A phenylalanine flanked by lysines marks the binding site on the target, a DUF2493 domain-containing protein from Clostridia. An 86-residue minibinder lies across this site. All structures and effects described here come from computation, not experiment.

Target sequence: MRLAVIGSRRLYVRDLGPYLPDNVTEIVSGGAKGIDGCAGEYARRNGIPLTEFLPDYRRYGKGAPFKRDLQIIDYADELLAFWDGHSRGTDFVIRQARLKKKKITVIRMDATP

Starting binder: QSLVQRILQLTREILSGSYAKDAMYQELYQIQEEFAEEGPNDPELAELFEELYIFLMAILDDDDDDDDEEGDEELRRLYRRMRRFA

Folding the sequences together gives this model.
């Protein structure tokens, strides 16, 4: 299944392996720093296909990162979110995924110094 | 008050520059939740609502943008488009 890995740009996870559900065939991310970077590195290291959704600022202006997140939610079968408890962007994804009845697992953690 | 009227009111409050971000953020989430559950199946309205919603989220999330004339003008354009559905 297609797993979206999203999270606060200030968070880092050394190894995503322990958090992943079974049967992941594709990793989906936003192409940003932080957790998105961790997802990309994990996918490359493990030979898992990676699909990145990048913001389209020309079309959506300031709303582009939020639109990109909606596109990720629609594309993925399941989501894994790493949230510092404060990021509005990650909060948005969690709320939208739940409204669309997508399975989402939320890992609360502190930002890396 | 209809969902369209509510998001238009929120937009006016943000354009006025006199608003509490946390209160606006919570109201915006409530409006979106109600639209997802009860909103019309008009694709044009749904797309415009989403466009305005994500732009408002971006404005509220921007801690460093105290005076953004380009952002305000874009917000006024979205407001005018949404008014056609009011």
């Amino acid at each position: 299944m297609r797993l979206a890995v999203i999270g606060s740009r200030r968070l880092y996870v050394r190894d995503l392996g322990p958090y992943l559900p079974d049967n992941v065939t594709e990793i989906v991310s936003g192409g940003a720093k932080g957790i998105d970077g961790c997802a990309g590195e994990y996918a490359r290291r493990n030979g898992i296909p990676l699909t990145e959704f990048l913001p389209d600022y020309r079309r959506y202006g300031k709303g582009a990162p939020f639109k990109r997140d909606l596109q990720i939610i629609d594309y993925a079968d399941e989501l894994l979110a790493f949230w510092d408890g404060h990021s509005r962007g990650t909060d948005f994804v969690i709320r939208q995924a739940r409204l669309k009845k997508k399975k989402i697992t939320v890992i609360r953690m502190d930002a890396t110094p | 008050q209809s969902l369209v009227q509510r998001i238009l009111q929120l937009t006016r409050e943000i354009l006025s520059g006199s608003y509490a971000k946390d209160a606006m953020y919570q109201e915006l989430y409530q409006i979106q939740e109600e639209f997802a559950e009860e909103g019309p199946n008009d694709p044009e309205l749904a797309e415009l609502f989403e466009e305005l919603y994500i732009f408002l989220m971006a404005i509220l999330d921007d801690d460093d943008d105290d005076d953004d004339e380009e952002g305000d003008e874009e917000l006024r354009r979205l407001y005018r488009r949404m008014r056609r559905f009011a």

That phenylalanine is target Phe66, which binder helix 3 covers with Ile54, Met57, Ala58 and Asp61. Binder Tyr53 meets target Phe92, while acidic binder residues pair with target Lys62, Lys67, Arg88 and Arg95. Each variant is made from the working design, the best sequence so far, and compared with it.

## Variant 1: Q26E/F55L

When you put Q26E/F55L into the binder, predicted affinity holds. Glu26, on helix 2, forms a salt bridge with target Arg95, but Leu55 only grazes target Lys62, against which Phe55 rested. A gain and a loss may cancel, and neither mutation is kept.

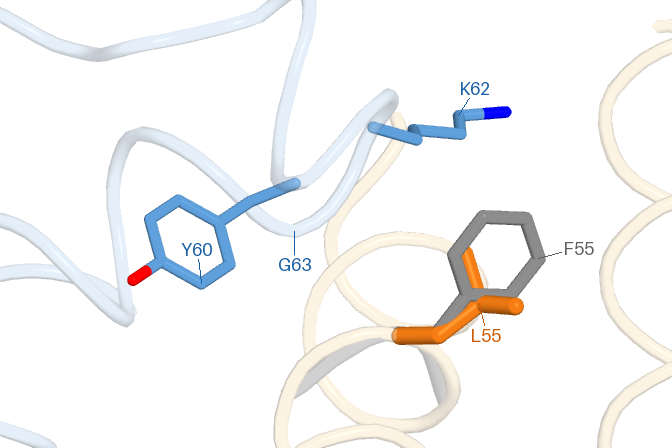
F55L, with the old side chain in gray, the new one in orange, and target Tyr60, Lys62 and Gly63 in blue. Throughout, dashed lines are the polar contacts of just the one model drawn; the text follows the consensus of the predictions, so the two can differ.

## Variant 2: Q26E/D68Q

Q26E/D68Q versus the working design: equivalent in predicted binding. Glu26 again pairs with target Arg95, while the neutral Gln68 gives up a binder loop's salt bridge to target Lys62. This looks like an even trade, and the working design stays.

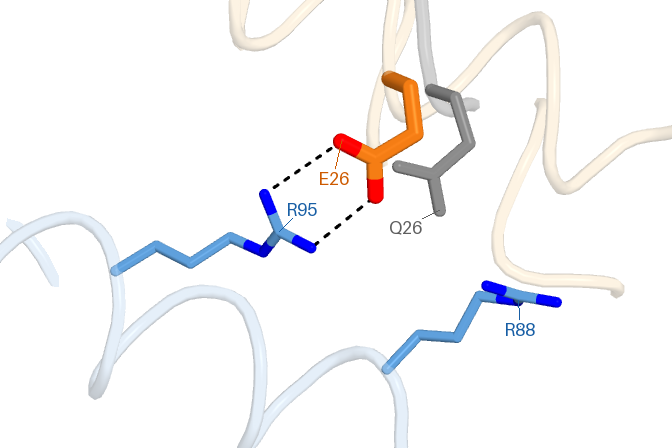
Q26E beside target Arg88 and Arg95.

## Variant 3: I54L/A58Y

Predicted binding after I54L/A58Y is worse than that of the working design. Leu54 leaves target Gly63 and reaches Leu70 and Phe92, Tyr58 loses alanine's contact with target Phe66, and binder Glu50 parts from target Leu70. The altered shapes may prevent helix 3 from seating as before.

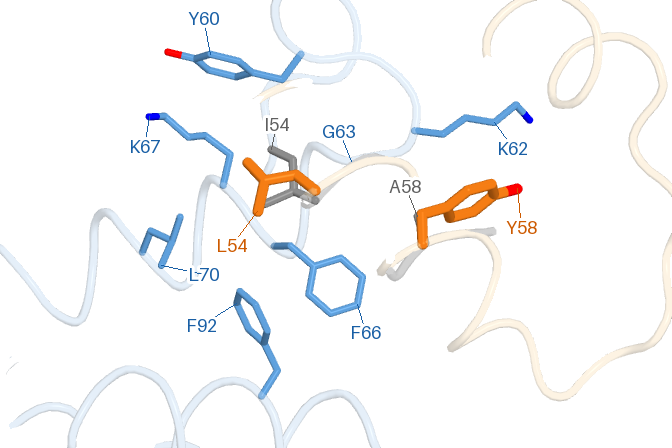
I54L/A58Y among target Lys62, Gly63, Phe66, Leu70 and Phe92.

## Variant 4: Y29H/E50P

As I read the prediction, Y29H/E50P is a large loss for binding. Tyr29 lay against target Arg95 and Glu50 paired with target Lys67, but the variant cannot be placed reliably. Proline removes a charge and tends to break helices, making it a plausible cause, though the histidine may contribute.

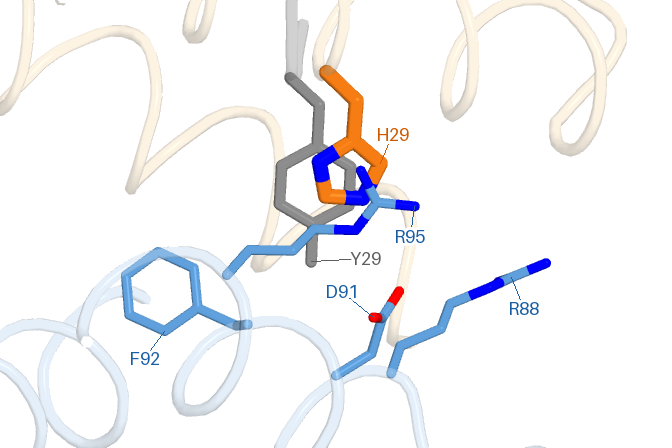
Y29H near target Asp91, Phe92 and Arg95.

## Variant 5: Y29K/E47Y

Per the model, binding after Y29K/E47Y moves downward. Lys29 gains a salt bridge to target Asp91 but puts a positive charge beside target Arg95, where a ring used to lie. Tyr47 finds no steady partner. Despite new polar contacts elsewhere, packing against target Leu70 and Lys62 is lost, so repulsion and a looser fit may both count.

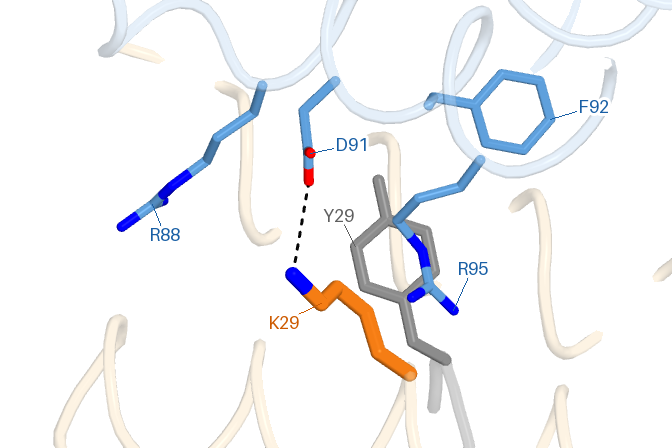
Y29K with target Asp91, Phe92 and Arg95.

## Variant 6: Y25R/Q26E

When you put Y25R/Q26E into the binder, predicted affinity rises. Like the tyrosine, Arg25 lies along target Arg88. Despite their like charges, it also hydrogen bonds to that residue's backbone and forms a salt bridge with target Asp91. Glu26 pairs with target Arg95.

Q26E brought no net gain earlier, which points toward Arg25, although its earlier companions could have masked a benefit. Both mutations enter the working design.

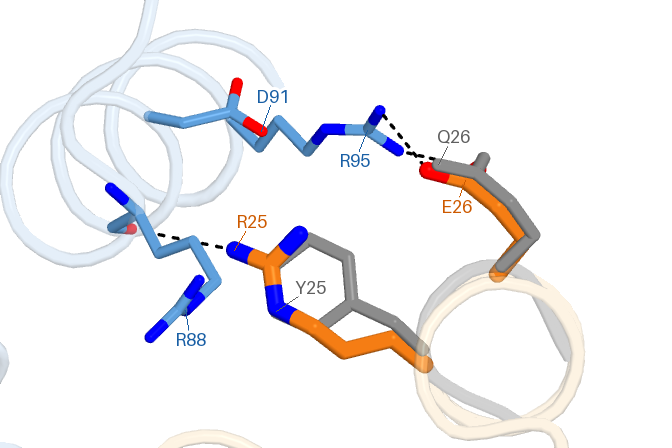
Y25R/Q26E facing target Arg88, Asp91 and Arg95.

## Variant 7: E50R/D68Y

E50R/D68Y versus the working design: far weaker in the prediction. No dependable bound structure emerges. The mutations remove the acidic partners of target Lys67 and Lys62, and one substitutes a positive charge, which probably suits this basic surface poorly.

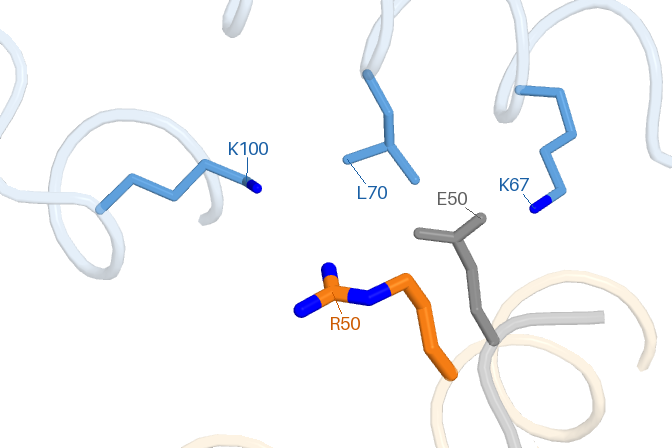
E50R near target Lys67, Leu70 and Lys100.

## Variant 8: Y29F/D63Q

Computed binding after Y29F/D63Q is on par with that of the working design. Phe29 keeps tyrosine's contacts with target Phe92 and Arg95, suggesting that the hydroxyl is dispensable. Gln63 gives up a loop salt bridge to target Arg88 at no evident net cost. Neither mutation is retained.

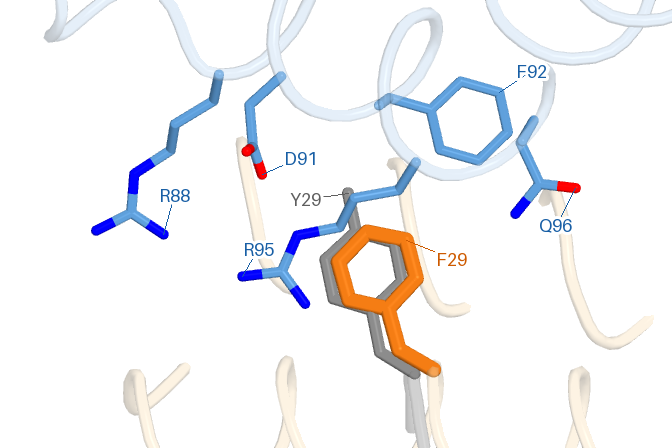
Y29F beside target Phe92, Arg95 and Gln96.

## Variant 9: Y53F/E74F

I read Y53F/E74F as a predicted gain for binding. Phe53 gives up a hydrogen bond to target Gln96 but stays against Phe92. On helix 4, where Glu74 had no lasting contact, Phe74 meets target Tyr60. Binder Gln32 also settles against target Leu99, and binder Phe55 against target Gly61.

The broader nonpolar interface is a likely explanation, though the two mutations cannot be separated here. Both are carried forward.

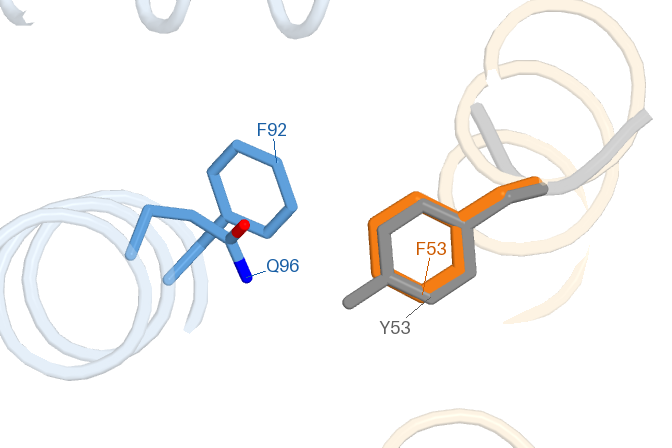
Y53F with target Phe92 and Gln96.

## Variant 10: A36I/F53L/F55L/A58F

Per the model, binding after A36I/F53L/F55L/A58F moves sharply downward. The leucines lose the contacts that the rings made with target Phe92, Gly61 and Lys62, and Ile36 only brushes target Leu99. Phe58 still meets target Lys62 and Phe66, but its bulk may hold the binder away, consistent with binder Phe74 leaving target Tyr60.

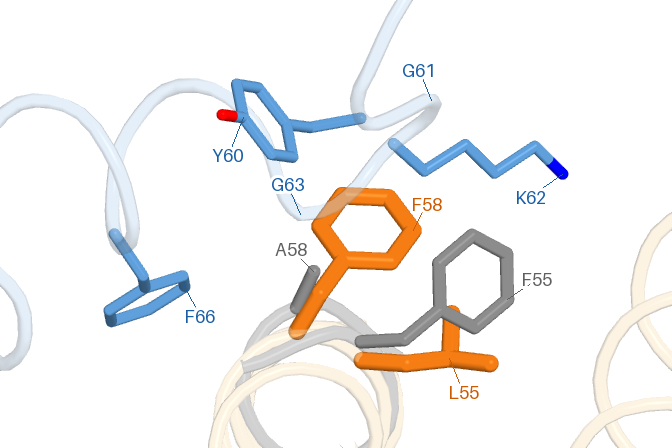
F55L/A58F near target Gly61, Lys62 and Phe66.

## Variant 11: Y29F/A58S

When you put Y29F/A58S into the binder, expected affinity holds. Phe29 preserves the ring contacts, and the small Ser58 fits against target Lys62 and Phe66. Binder Arg25 recovers polar links to target Arg88 and Asp91 that had lapsed in the working design, while contacts with target Tyr60 and Gly61 disappear. The pair is not adopted.

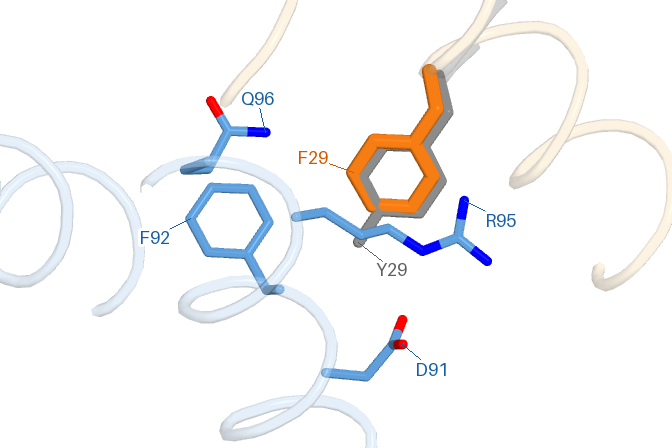
Y29F alongside target Asp91, Phe92 and Arg95.

## Variant 12: Y29Q/E33I/A58V/D68E

Y29Q/E33I/A58V/D68E versus the working design: much weaker, as modelled. The complex is too uncertain for new contacts to be read. Losing the ring beside target Phe92 and Arg95, or pressing a branched valine against target Lys62 and Phe66, could be responsible, but no mutation is isolated.

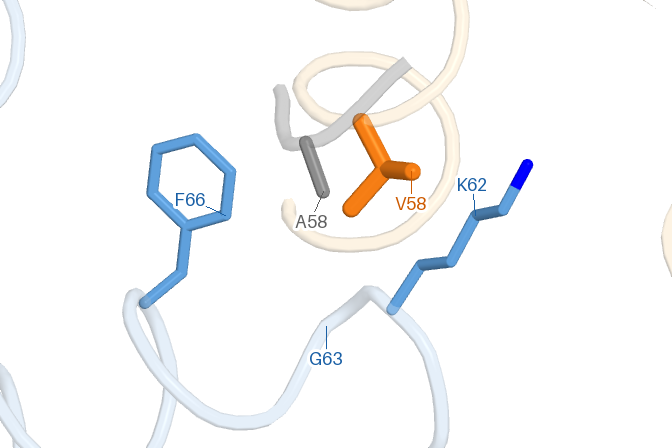
A58V near target Lys62, Gly63 and Phe66.

## Variant 13: A58E/D61E

Predicted binding after A58E/D61E is far worse than that of the working design. Asp61 held target Arg88 through a salt bridge and a backbone hydrogen bond, and Glu61, one methylene longer, makes neither. Glu58 touches target Lys62 without forming an ion pair, and packing against target Tyr60 and Gly61 is lost. Complementary charge apparently needs suitable geometry too.

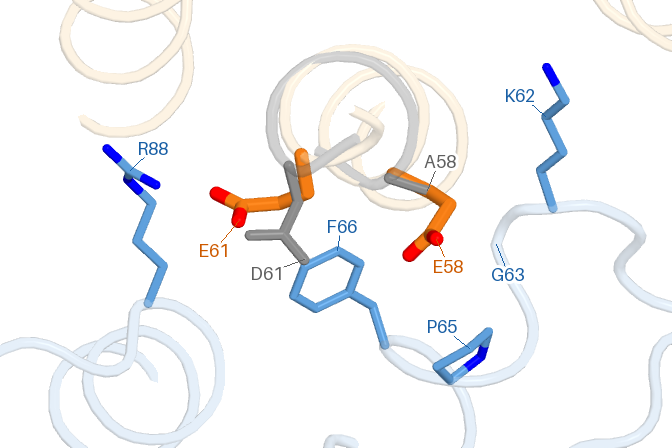
A58E/D61E with target Lys62, Phe66 and Arg88.

## Variant 14: Q32L/F53N/I59Q/D61L

As I see the prediction, Q32L/F53N/I59Q/D61L is a heavy loss for binding. Leu32 cannot keep the hydrogen bond to target Gln96. Asn53 makes one instead but abandons target Phe92. Leu61 loses the polar links to target Arg88, and Gln59 has no stable contact. Swapping polar and nonpolar groups seems to mismatch several parts of the site at once.

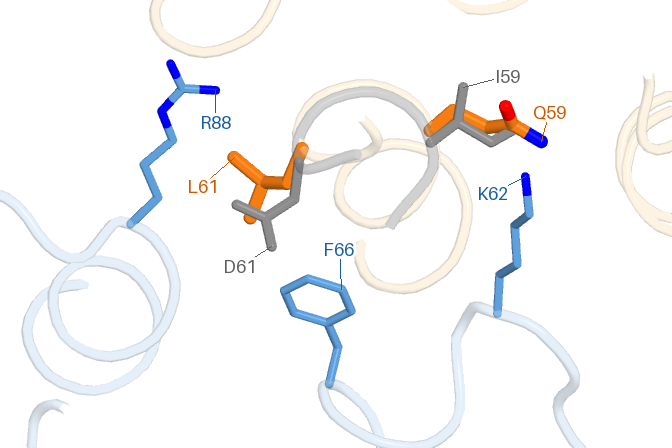
I59Q/D61L beside target Lys62, Phe66 and Arg88.

## Variant 15: Q1M/I54V/A58G/F74W

Per the model, binding after Q1M/I54V/A58G/F74W moves upward. The smaller Val54 retains isoleucine's contacts with target Gly63, Phe66 and Lys67, while Gly58 only skims Lys62 and Phe66. Trp74 spreads across target Arg59, Tyr60 and Gly61, where phenylalanine reached Tyr60 alone. Binder Phe53 adds contact with target Gln96, and Met1 stays out of the interface.

Less bulk on helix 3 may allow a closer fit while the larger ring covers more surface. All four mutations join the working design.

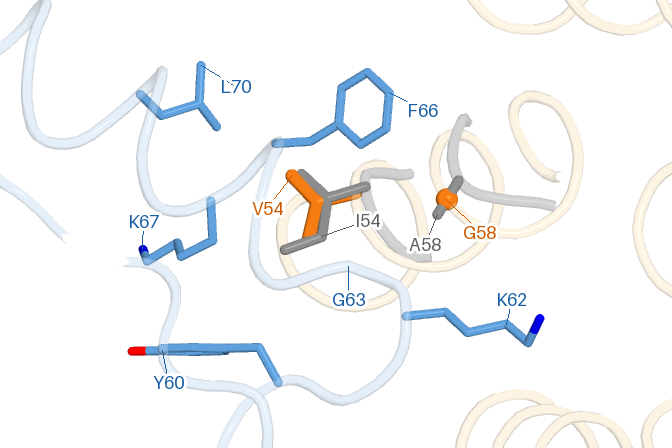
I54V/A58G facing target Lys62, Gly63, Phe66 and Lys67.

## Variant 16: Y29F/L48A

When you put Y29F/L48A into the binder, computed affinity stays about level. Phe29 again takes tyrosine's place against target Phe92 and Arg95, and binder position 48 has no steady target contact in either form. Binder Arg25 regains its links to target Arg88 and Asp91 but nears the positive Arg95. The working design is unchanged.

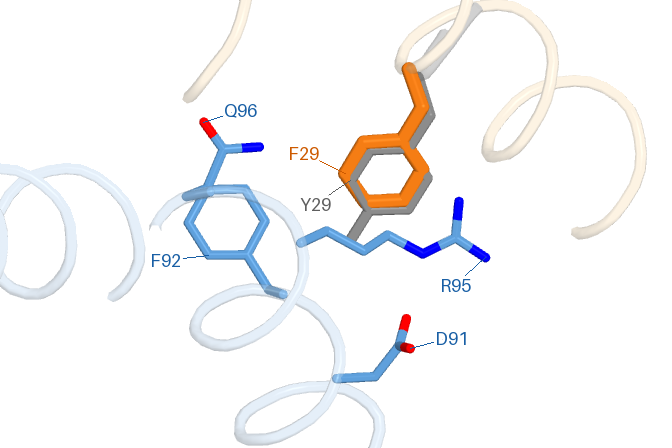
Y29F with target Phe92, Arg95 and Gln96.

## Variant 17: Y29Q/F53N/M57L/I59Y

Y29Q/F53N/M57L/I59Y versus the working design: far weaker by prediction. Gln29 hydrogen bonds to target Arg95, but both it and Asn53 lose target Phe92, and binder Glu26 loses its salt bridge. Leu57 keeps methionine's partners, and Tyr59 gains contact with target Lys62. Stripping the rings from around Phe92 is the likeliest explanation.

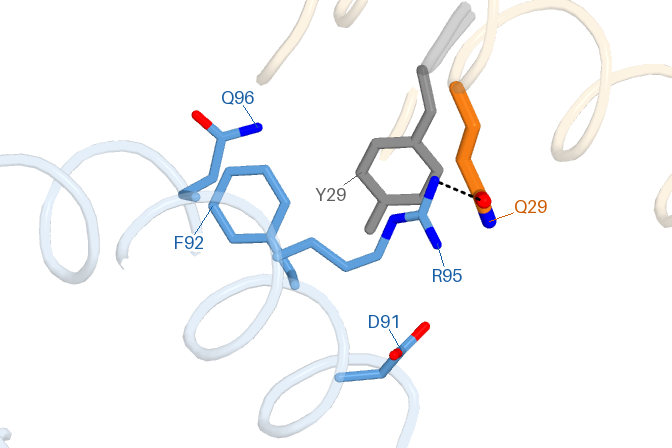
Y29Q near target Phe92 and Arg95.

## Variant 18: R25F/E26R/F53L/F55A

Modelled binding after R25F/E26R/F53L/F55A is much worse than that of the working design. Phe25 and Leu53 still meet target Arg88 and Phe92, respectively, but Arg26 forfeits the bridge to target Arg95, and Ala55 no longer reaches target Gly61 or Lys62. Binder Val54 and Trp74 also lose some packing. New salt bridges elsewhere apparently cannot compensate.

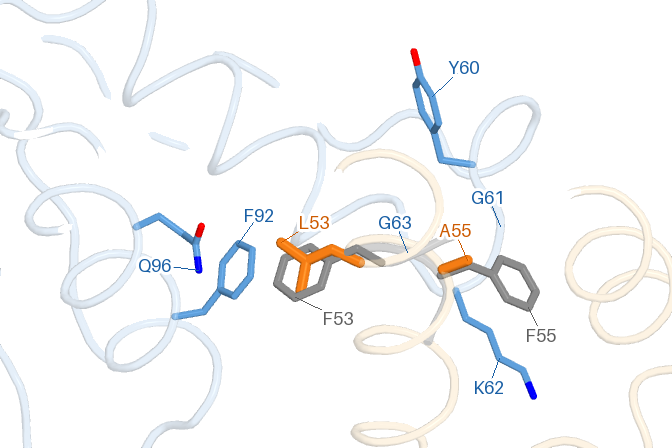
F53L/F55A with target Gly61, Lys62, Phe92 and Gln96.

## Variant 19: E51M/W74F

I take E51M/W74F to be a predicted loss for binding. Binder position 51 makes no lasting contact before or after. Phe74 merely grazes target Arg59, where tryptophan covered Arg59 through Gly61, and binder Phe55 slips off target Gly61 and Lys62. The contacts implicate the smaller ring, though removing a negative charge could also matter. Neither mutation is kept.

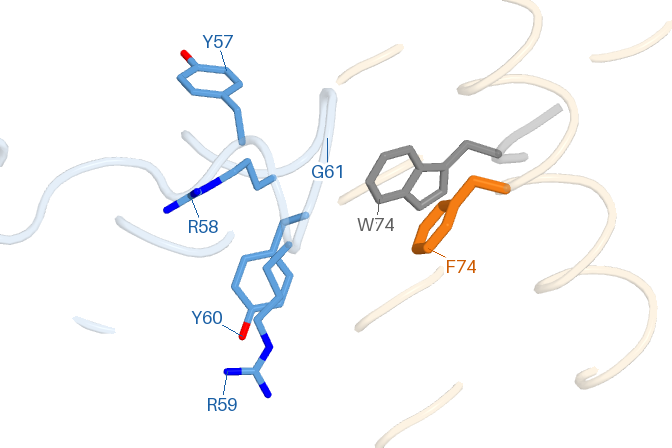
W74F beside target Arg59, Tyr60 and Gly61.

## What the target wants

The best design is variant 15, which carries Q1M/Y25R/Q26E/Y53F/I54V/A58G/E74W and is predicted to bind far better than the starting binder.

Final binder: MSLVQRILQLTREILSGSYAKDAMREELYQIQEEFAEEGPNDPELAELFEELFVFLMGILDDDDDDDDEEGDEWLRRLYRRMRRFA

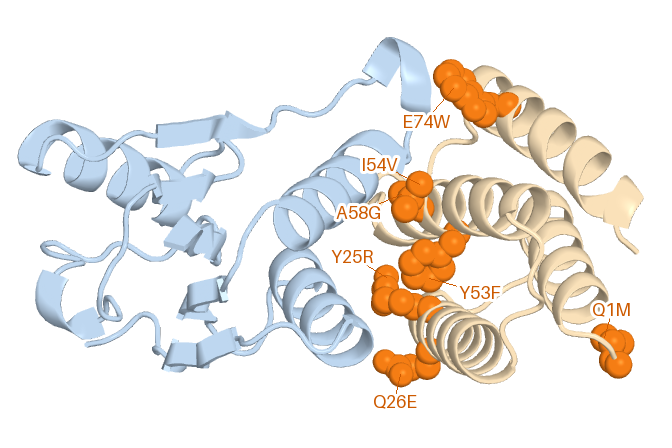
The final complex, with the target in pale blue, the binder in pale orange, and side chains that differ from the start as orange spheres.

The predictions favor a nonpolar center fitted closely around target Phe66 and Phe92. The binder supplies aromatic rings at 29 and 53, methionine at 57, a compact branched residue at 54, and something very small at 58, such as glycine, alanine or serine. Tyrosine and phenylalanine serve about equally at 29. At one edge, binder Phe55 and Trp74 extend the interface over target Arg59 through Lys62.

Around this center, the predictions favor acids placed to meet the target's positive charges: binder Glu26 for Arg95, Glu50 for Lys67, Asp61 for Arg88, and loop aspartates for Lys62 and Arg88, although Asp63 and Asp68 each appear replaceable. Binder Gln32 hydrogen bonds to target Gln96, and binder Arg25 lies along target Arg88, reaching Asp91 in only some structures.

Because the mutations come in groups, what to avoid is an inference. The predictions disfavor binders with a bulky or branched residue at 58, leucine or asparagine at 53, histidine, lysine or glutamine at 29, proline or arginine at 50, or glutamate or leucine in place of Asp61.